The target is a bacterial helix-turn-helix transcriptional regulator.

Target sequence: MARINAKALHEQAMRDDPEYRREYEALEEEYNLVEAMLDARQQAGLTQAQVAERMGVKQPVVAKMEGGKSNVSLDTLKRYAKATGTKIKVEFTRV

Starting antibody Fv, numbered sequentially along each chain: VH: EVQLVESGGGLVQPKGSLKLSCATSGFTLSKSVMHWVRQAPGKDLEWVARIDNINFKSATYYAASVKDRITISRDDSQSMLYLEMNSLRSEDTAMYYCVRLGFSPSDTLLIFWGQGTTLTVSS VL: EIQMTQTTSSLSASLGDRVTISCRASQDVIKAVNWYQQQPDGAVKLLIYYSKSLGSGVPSRFSGSGSGTDYSLTITNLEQEDIATYFCQQYYSTVWTFGGGTKLEIK

Backbone model:
């Protein structure tokens, strides 16, 4: 059975769904941060619960950070980076 | 279905070179952390090398025992992972495994192992 | 690099027994320890990850525990299929290290 991956579904929506595209572009920076966080966690081989344990928080806190619906403070992001064995690098690019 | 198929093993003379391959399918290689792990006959599993996903600049890491003689690389367009080995020694004789670190949709850690390919360094 | 030590290289037990295999890390690895089963034919399977979490499709008679530097794998109700070599592994570091293995034999 052929499976459609999330990237293919996203690309299809960007092409075919103007409302999806507008919503995505309005939140692009937040979405990119969430993706980077997920990638950092999964590359370390850790579940949300395991990152939460290392951060000294409850697992729903990590789930909310990765869900993209809450603002993450710089301090919290640094703790997340430490828990996943990563460092934060931020670049500002000219518009 | 995730598949990892190693190839390119065989008999090689000391100080020789060999390039091992791992054909991958069922996942996006560029977004994956990949490892090589080896096991000499009758010995322990020994980690050899790691290559990070592209978001971590495909950074590479090596065991001290093989540093400077071994290069891990990948070709994302062909879904191939490689281990290039130079200046081979008898202690490099081992079964070599391609290993993928991944997650299930339910946030369960999955470690995928290939069947392995055997490298023998003759005397 | 982080050393993983399994002091017991082989273990003999009877069907239905309970066995515990120990593993010590040279530093705190914050529960980032996996346990693998290697069959006599060389096939490797993840049993336990993060010290105690059960791997996909692994029977509940396998369990793990530990924190800090001391970790263990427990197998209850031993079955013939459990003849294998068991390895611990830390993944706290980007450099993985494995224990020396414990070969389990059924008498």
């Amino acid at each position: 059975m052929a499976r459609i991956n999330a990237k293919a579904l996203h690309e299809q929506a960007m092409r075919d769904d103007p409302e999806y595209r507008r919503e995505y572009e309005a939140l692009e920076e937040e979405y990119n941060l969430v993706e980077a966080m997920l990638d950092a966690r999964q590359q370390a081989g850790l579940t949300q619960a395991q990152v939460a344990e290392r951060m000294g928080v409850k697992q729903p806190v990590v789930a909310k950070m990765e869900g993209g619906k809450s603002n993450v403070s710089l301090d919290t992001l640094k703790r997340y980076a430490k828990a996943t064995g990563t460092k934060i690098k931020v670049e500002f690019t000219r518009v | 279905e995730v598949q990892l198929v190693e190839s390119g093993g065989g008999l090689v003379q000391p100080k020789g070179s060999l390039k091992l391959s791992c054909a991958t399918s069922g996942f996006t290689l560029s977004k994956s952390v990949m490892h090589w792990v080896r096991q000499a006959p009758g010995k322990d599993l020994e980690w050899v090398a790691r290559i990070d996903n592209i978001n971590f600049k495909s950074a590479t890491y090596y065991a001290a025992s093989v540093k400077d003689r071994i290069t891990i690389s990948r070709d994302d367009s062909q879904s191939m992972l490689y281990l290039e080995m130079n200046s081979l020694r008898s202690e490099d004789t081992a079964m070599y495994y391609c290993v993928r670190l991944g997650f299930s949709p339910s946030d369960t850690l999955l470690i995928f192992w290939g069947q392995g390919t055997t490298l023998t360094v003759s005397s | 690099e982080i050393q993983m030590t399994q002091t017991t290289s082989s273990l003999s037990a009877s069907l239905g027994d309970r066995v515990t295999i120990s593993c010590r890390a040279s530093q705190d690895v914050i529960k980032a320890v996996n346990w693998y089963q290697q069959q006599p034919d060389g096939a490797v399977k993840l049993l336990i990850y993060y010290s105690k979490s059960l791997g996909s499709g692994v029977p509940s008679r396998f369990s793990g525990s530990g924190s800090g530097t001391d970790y263990s794998l427990t197998i209850t109700n031993l079955e013939q299929e459990d003849i294998a070599t068991y390895f611990c592994q830390q993944y706290y570091s980007t450099v993985w290290t494995f224990g020396g293995g414990t070969k389990l034999e059924i008498k």

All structures are models, and all effects on binding are predicted from them rather than measured.

The first mutant combines heavy-chain V33T with light-chain Y92T. Val33, in CDR-H1, rests against target Gln43, while Tyr92, in CDR-L3, grazes target Arg54. Predicted binding is essentially unchanged, and the starting design remains the current lead. Thr33 only brushes Gln43, Thr92 makes no lasting contact, and heavy-chain Lys31 gains a salt bridge to target Glu35, perhaps offsetting the lost packing.

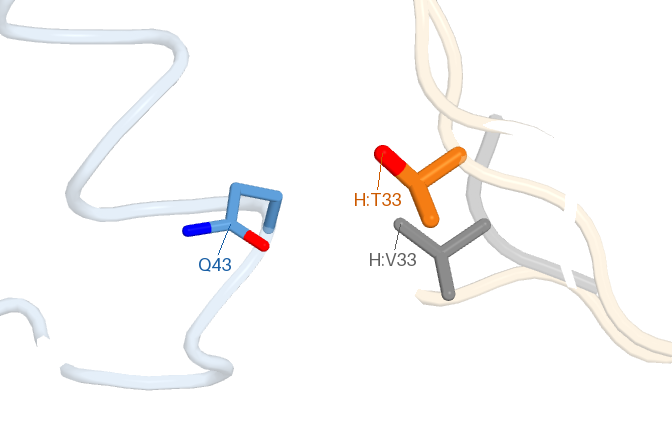
Heavy-chain V33T beside target Gln43, with the old side chain gray, the new one orange and target residues blue. Here and below, any dashes link polar atoms that lie close in one sampled model; only those that persist from model to model count as bonds in the text.

Heavy-chain F103Y comes next, with light-chain Y49L. Phe103, in CDR-H3, lies against target Gln42 and the Gly45–Leu46–Thr47 loop; framework Tyr49 skims target Thr47 and Gln50. The result is a large predicted loss. The model cannot place this antibody reliably, so there are no new contacts to interpret. The added hydroxyl may crowd the loop, though either change could be responsible.

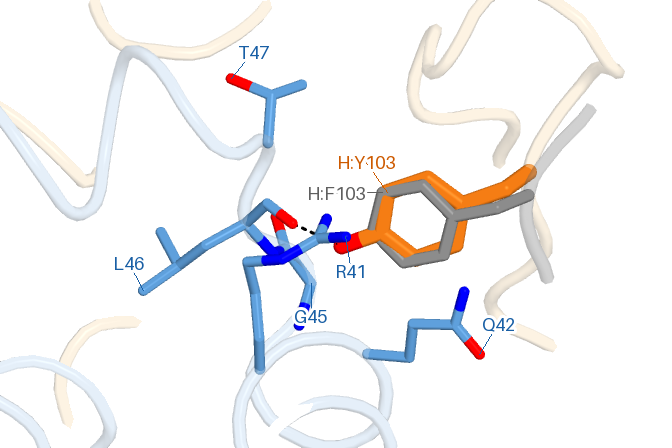
Heavy-chain F103Y with target Arg41, Gln42 and Gly45–Thr47.

Heavy-chain D107Y is paired with light-chain Y92T. Asp107, in CDR-H3, forms a salt bridge with target Arg41, touches Thr47 and hydrogen-bonds to the Gln48 backbone; Tyr92 grazes Arg54. This mutant is much less likely to bind, by the model, and its position is uncertain. Because Y92T was tolerated earlier, suspicion falls on replacing a compact carboxylate with a bulky, neutral ring.

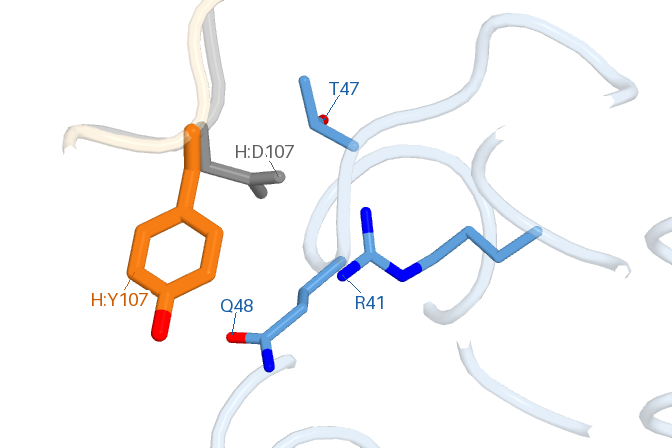
Heavy-chain D107Y overlaid on the earlier pose, with target Arg41, Thr47 and Gln48.

Heavy-chain N55K and light-chain K31H alter two polar contacts. Asn55, in CDR-H2, hydrogen-bonds to target Asp39, and Lys31, in CDR-L1, pairs with target Glu53. The combination is computed to be unfavorable, with no dependable structure. Histidine, shorter and mostly neutral, probably cannot sustain the salt bridge, and a lysine near Asp39 need not be oriented to form another.

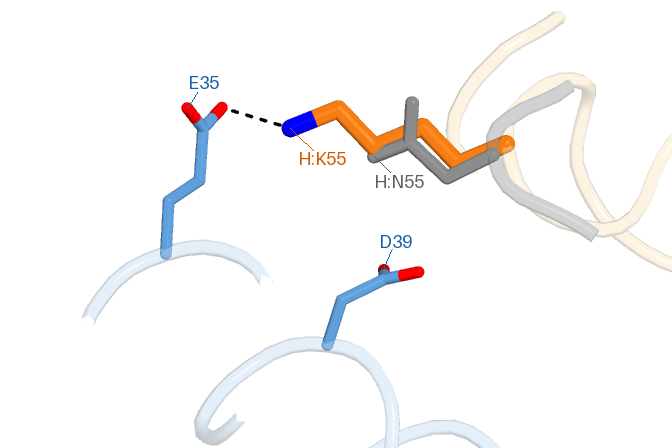
Heavy-chain N55K near target Glu35 and Asp39.

Light-chain Y50R/Y91W replaces two tyrosines. Tyr50, in CDR-L2, packs against target Leu46 and Gln50 and hydrogen-bonds to Glu53; Tyr91, in CDR-L3, covers target Gly45. The mutant is expected to be a far weaker binder, and no clear arrangement emerges. Arginine could complement Glu53 but lacks the ring's packing surface, while tryptophan may be too large beside the loop.

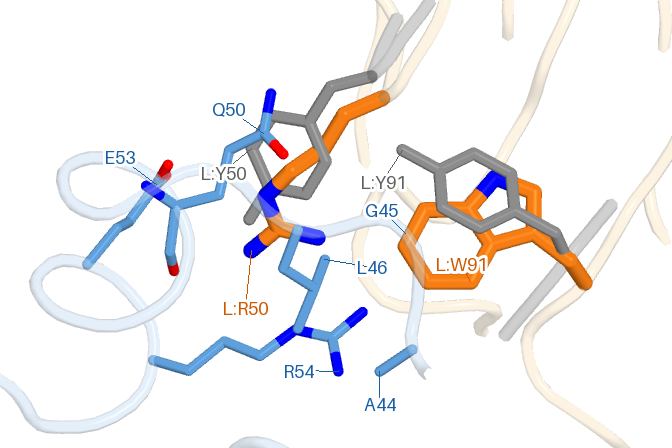
Light-chain Y50R/Y91W overlaid on the earlier pose, with target Ala44–Leu46, Gln50, Glu53 and Arg54.

Heavy-chain F103T with light-chain Y50H changes both rings that touch target Leu46. A large loss is predicted, and the complex is poorly defined. Both replacements are smaller and more polar, which plausibly leaves the leucine without a hydrophobic partner.

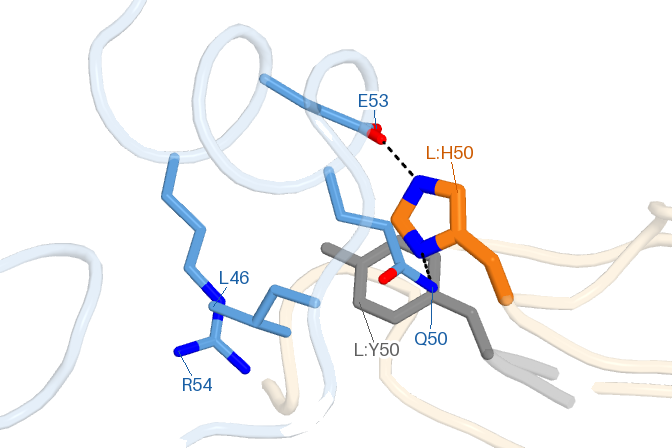
Light-chain Y50H with target Leu46, Gln50, Glu53 and Arg54.

In heavy-chain R50Y/F103Y, the loop-covering Phe103 changes along with CDR-H2 Arg50, which lightly touches target Gln43. The pair is computed to be strongly unfavorable, again without a trustworthy pose. F103Y has now fared badly with two different partners, suggesting, without proving, that its hydroxyl is unwelcome.

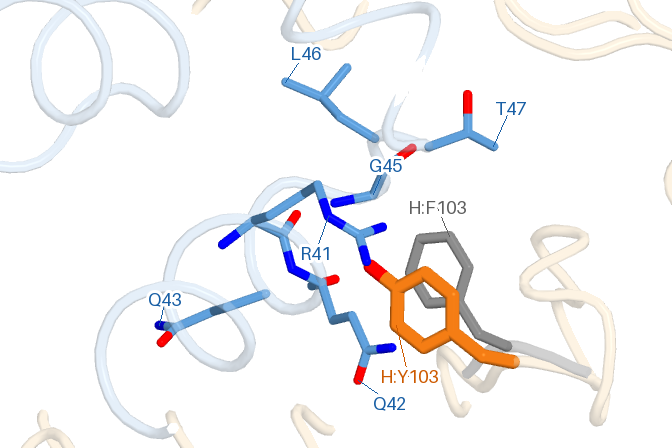
Heavy-chain F103Y overlaid on the earlier pose, with target Arg41–Gln43 and Gly45–Thr47.

Heavy-chain F56S/F103S exchanges two phenylalanines: Phe103 on the loop, and CDR-H2 Phe56, which contacts target Asp39, Ala40, Gln43 and Thr86. By the model, this mutant is far less likely to bind. Its placement is unresolved, but two small polar serines presumably offer too little nonpolar surface.

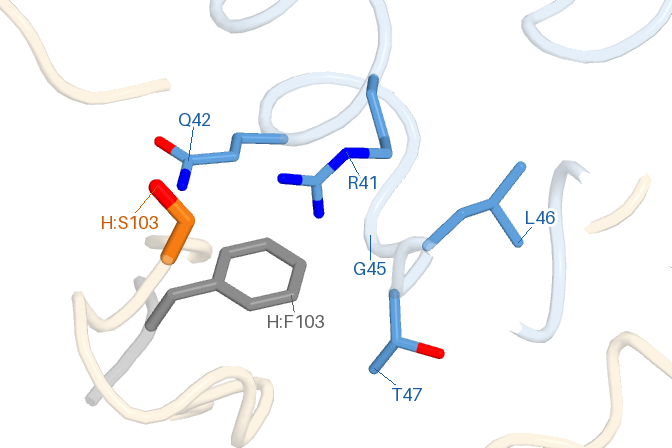
Heavy-chain F103S overlaid on the earlier pose, with target Arg41, Gln42 and Gly45–Thr47.

Light-chain Y92E/V95R lies within CDR-L3, where Tyr92 grazes target Arg54 and Val95 has no regular contact. This brings a predicted gain, and the mutant becomes the current lead. Glu92 forms a salt bridge with Arg54, while Arg95 still makes no persistent contact. Turning a glancing touch into a charge pair is the likelier explanation, although the changes are not tested separately.

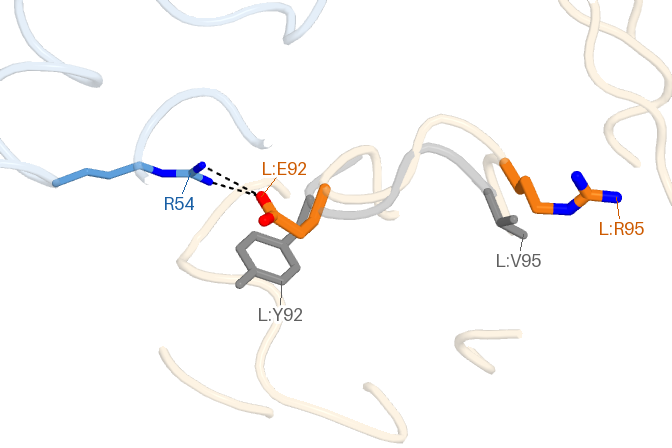
Light-chain Y92E/V95R with target Arg54.

Heavy-chain L110E, in CDR-H3, accompanies light-chain K52Y, in CDR-L2. Neither original residue consistently touches the target. The mutant is expected to be a stronger binder, and both changes are carried forward. Tyr52 hydrogen-bonds to target Glu53, perhaps because its rigid ring presents a donor more steadily than a flexible lysine does. Glu110 stays clear of the target, so contacts cannot explain any contribution it makes.

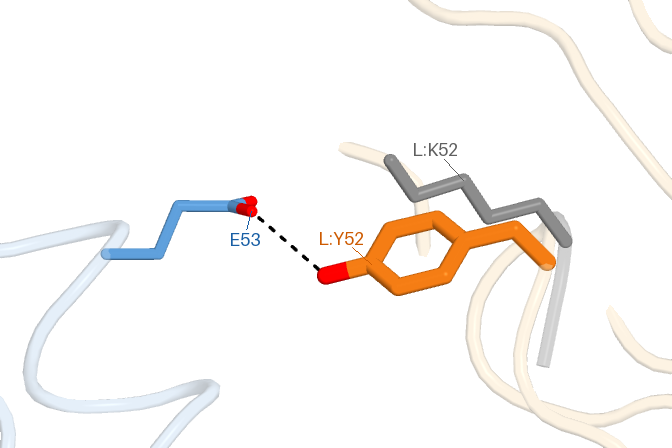
Light-chain K52Y with target Glu53.

Heavy-chain D107L and light-chain Y50S replace the partner of target Arg41 and a tyrosine spanning Leu46, Gln50 and Glu53. Against the current lead, the predicted loss is large, and no credible pose is found. Leucine cannot form the salt bridge, and serine is probably too short to do the tyrosine's work.

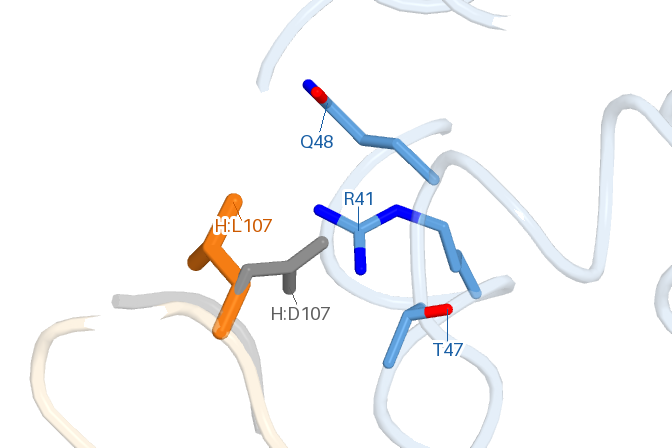
Heavy-chain D107L overlaid on the earlier pose, with target Arg41, Thr47 and Gln48.

Heavy-chain F103V with light-chain E92L changes the ring on the target loop and the glutamate paired with Arg54. This mutant is less likely to bind, by the model. Val103 packs against Gln42, Gly45 and Thr47 and hydrogen-bonds to Gln42 through its backbone, but misses Leu46. Leu92 only brushes Arg54, and light-chain Tyr52 loses its bond to Glu53. Heavy-chain Asp107 adds contacts with Gln48 and Ala49, apparently too little to compensate.

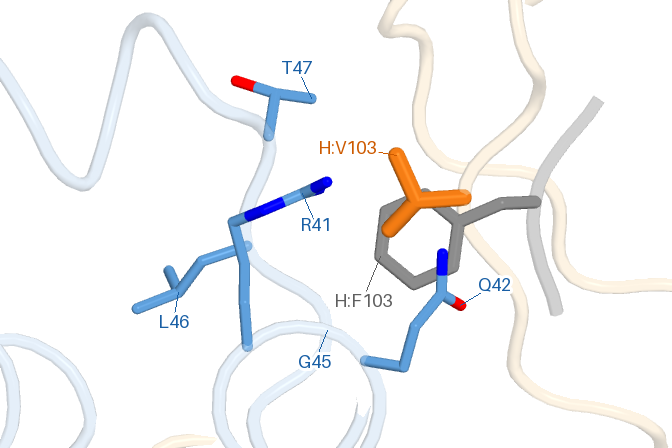
Heavy-chain F103V with target Arg41, Gln42 and Gly45–Thr47.

Heavy-chain D107G is combined with light-chain Y50F, removing the carboxylate that meets target Arg41 and the hydroxyl that meets Glu53. The outcome is computed to be highly unfavorable, leaving the docking uncertain. Since the ring at position 50 survives, lost polar bonds are a likely cause, possibly compounded by glycine loosening CDR-H3.

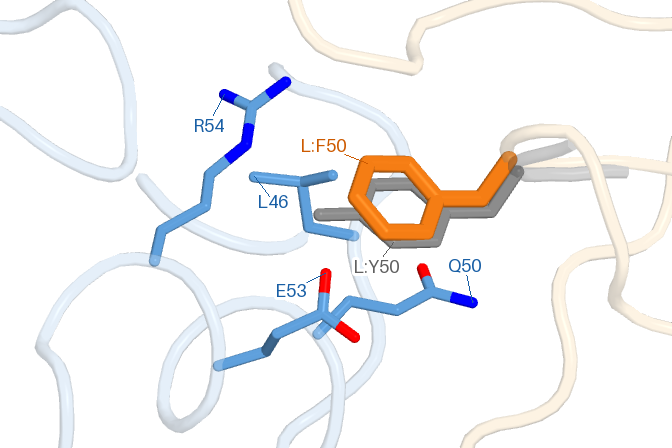
Light-chain Y50F overlaid on the earlier pose, with target Leu46, Gln50, Glu53 and Arg54.

Heavy-chain N53H/N55G alters CDR-H2, where Asn53 hydrogen-bonds to target Gln43 and Asn55 to target Asp39. The change is computed to be about neutral, and the current lead stays. His53 takes over the bond to Asp39, which Gly55 scarcely reaches. Heavy-chain Arg50 gains a hydrogen bond to Gln43 as heavy-chain Asp52 loses one. This patch seems to accept alternative polar partners.

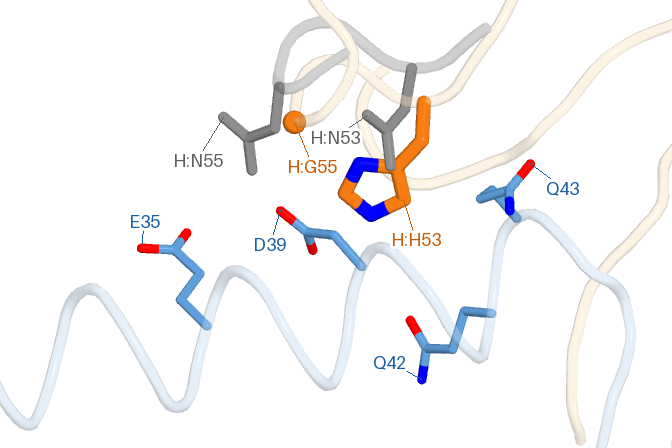
Heavy-chain N53H/N55G with target Glu35, Asp39, Gln42 and Gln43.

Heavy-chain F56P/F103I replaces the rings lying against the target's Asp39–Gln43 stretch and the adjoining loop. The mutant shows a predicted gain and becomes the current lead. Pro56 has no sustained target contact, while Ile103 packs against Gly45 and Leu46. Elsewhere in the heavy chain, Lys31 trades its Glu35 salt bridge for a backbone bond to Gln42, Asn53 gains a bond to Asp39, and Asp107 packs against Gln48; Asp52 and the Asn53 backbone lose bonds to Gln43. Isoleucine may suit the loop because it is wholly nonpolar and, unlike valine, reaches Leu46. Proline may reshape CDR-H2, however, so neither change can be credited alone.

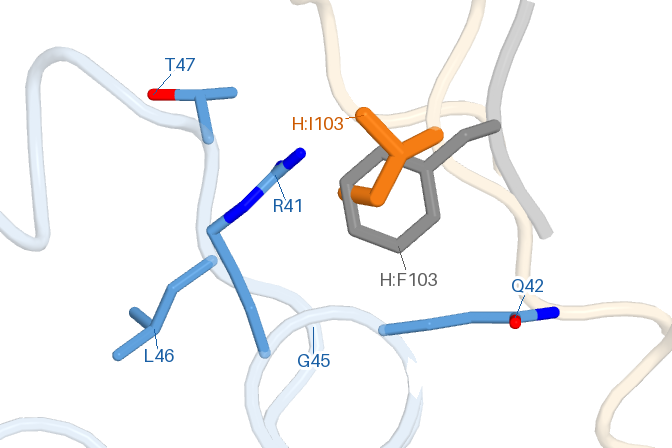
Heavy-chain F103I with target Arg41, Gln42 and Gly45–Thr47.

Heavy-chain D107L is next joined by light-chain Y91H. Asp107 now engages target Arg41, Thr47, Gln59 and the backbones of Gln48 and Ala49, while Tyr91 covers Gly45. A much weaker binder is expected, and the model settles on no clear complex. Leucine's side chain can make none of the aspartate's polar bonds, though His91 may also contribute.

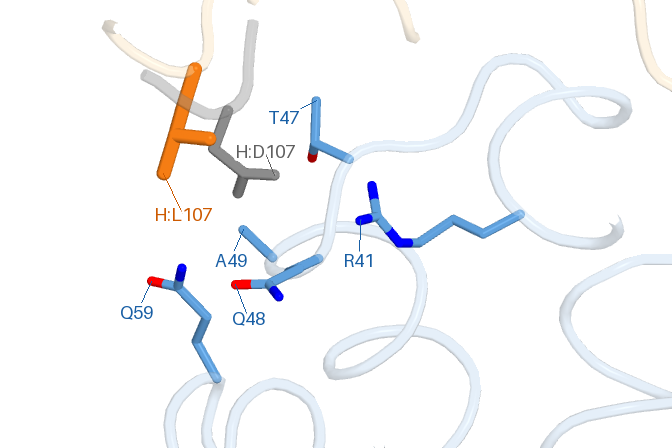
Heavy-chain D107L overlaid on the earlier pose, with target Arg41, Thr47–Ala49 and Gln59.

The best design overall carries heavy-chain F56P/F103I/L110E and light-chain K52Y/Y92E/V95R. It is expected to be a much stronger binder than the starting antibody, although its modelled interface is only moderately certain.

Final sequence: VH: EVQLVESGGGLVQPKGSLKLSCATSGFTLSKSVMHWVRQAPGKDLEWVARIDNINPKSATYYAASVKDRITISRDDSQSMLYLEMNSLRSEDTAMYYCVRLGISPSDTLEIFWGQGTTLTVSS VL: EIQMTQTTSSLSASLGDRVTISCRASQDVIKAVNWYQQQPDGAVKLLIYYSYSLGSGVPSRFSGSGSGTDYSLTITNLEQEDIATYFCQQYESTRWTFGGGTKLEIK

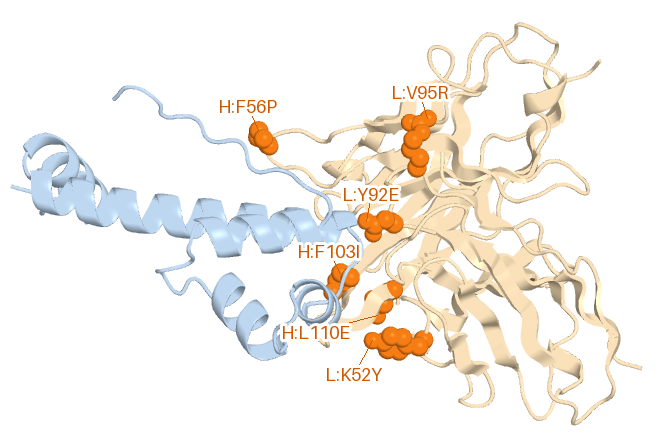
The final complex, with the target pale blue, the antibody pale orange and the changed side chains as orange spheres.

For this target, the predictions favor nonpolar packing on the Gly45–Leu46 loop, surrounded by well-matched polar groups. Heavy-chain Leu101, Ile103 and Leu109 and light-chain Tyr50 and Tyr91 cover that loop. Heavy-chain position 103 appears to need a hydrophobic side chain that reaches Leu46, such as isoleucine or phenylalanine.

Around the loop, the model favors acids opposite the target's arginines: heavy-chain Asp107 for Arg41 and light-chain Glu92 for Arg54. Target Glu53 is served by a positive charge and two hydroxyls, from light-chain Lys31, Tyr50 and Tyr52. Target Asp39 and Gln43 take hydrogen bonds from CDR-H2 with more latitude, and the ring at heavy-chain position 56 can be dispensable.

The predictions argue against replacing heavy-chain Asp107 or light-chain Tyr50 or Tyr91, and against hydroxyl-bearing residues at heavy-chain position 103. Every such mutant shows a large predicted loss, although each carries two changes, so the individual effects remain inferences.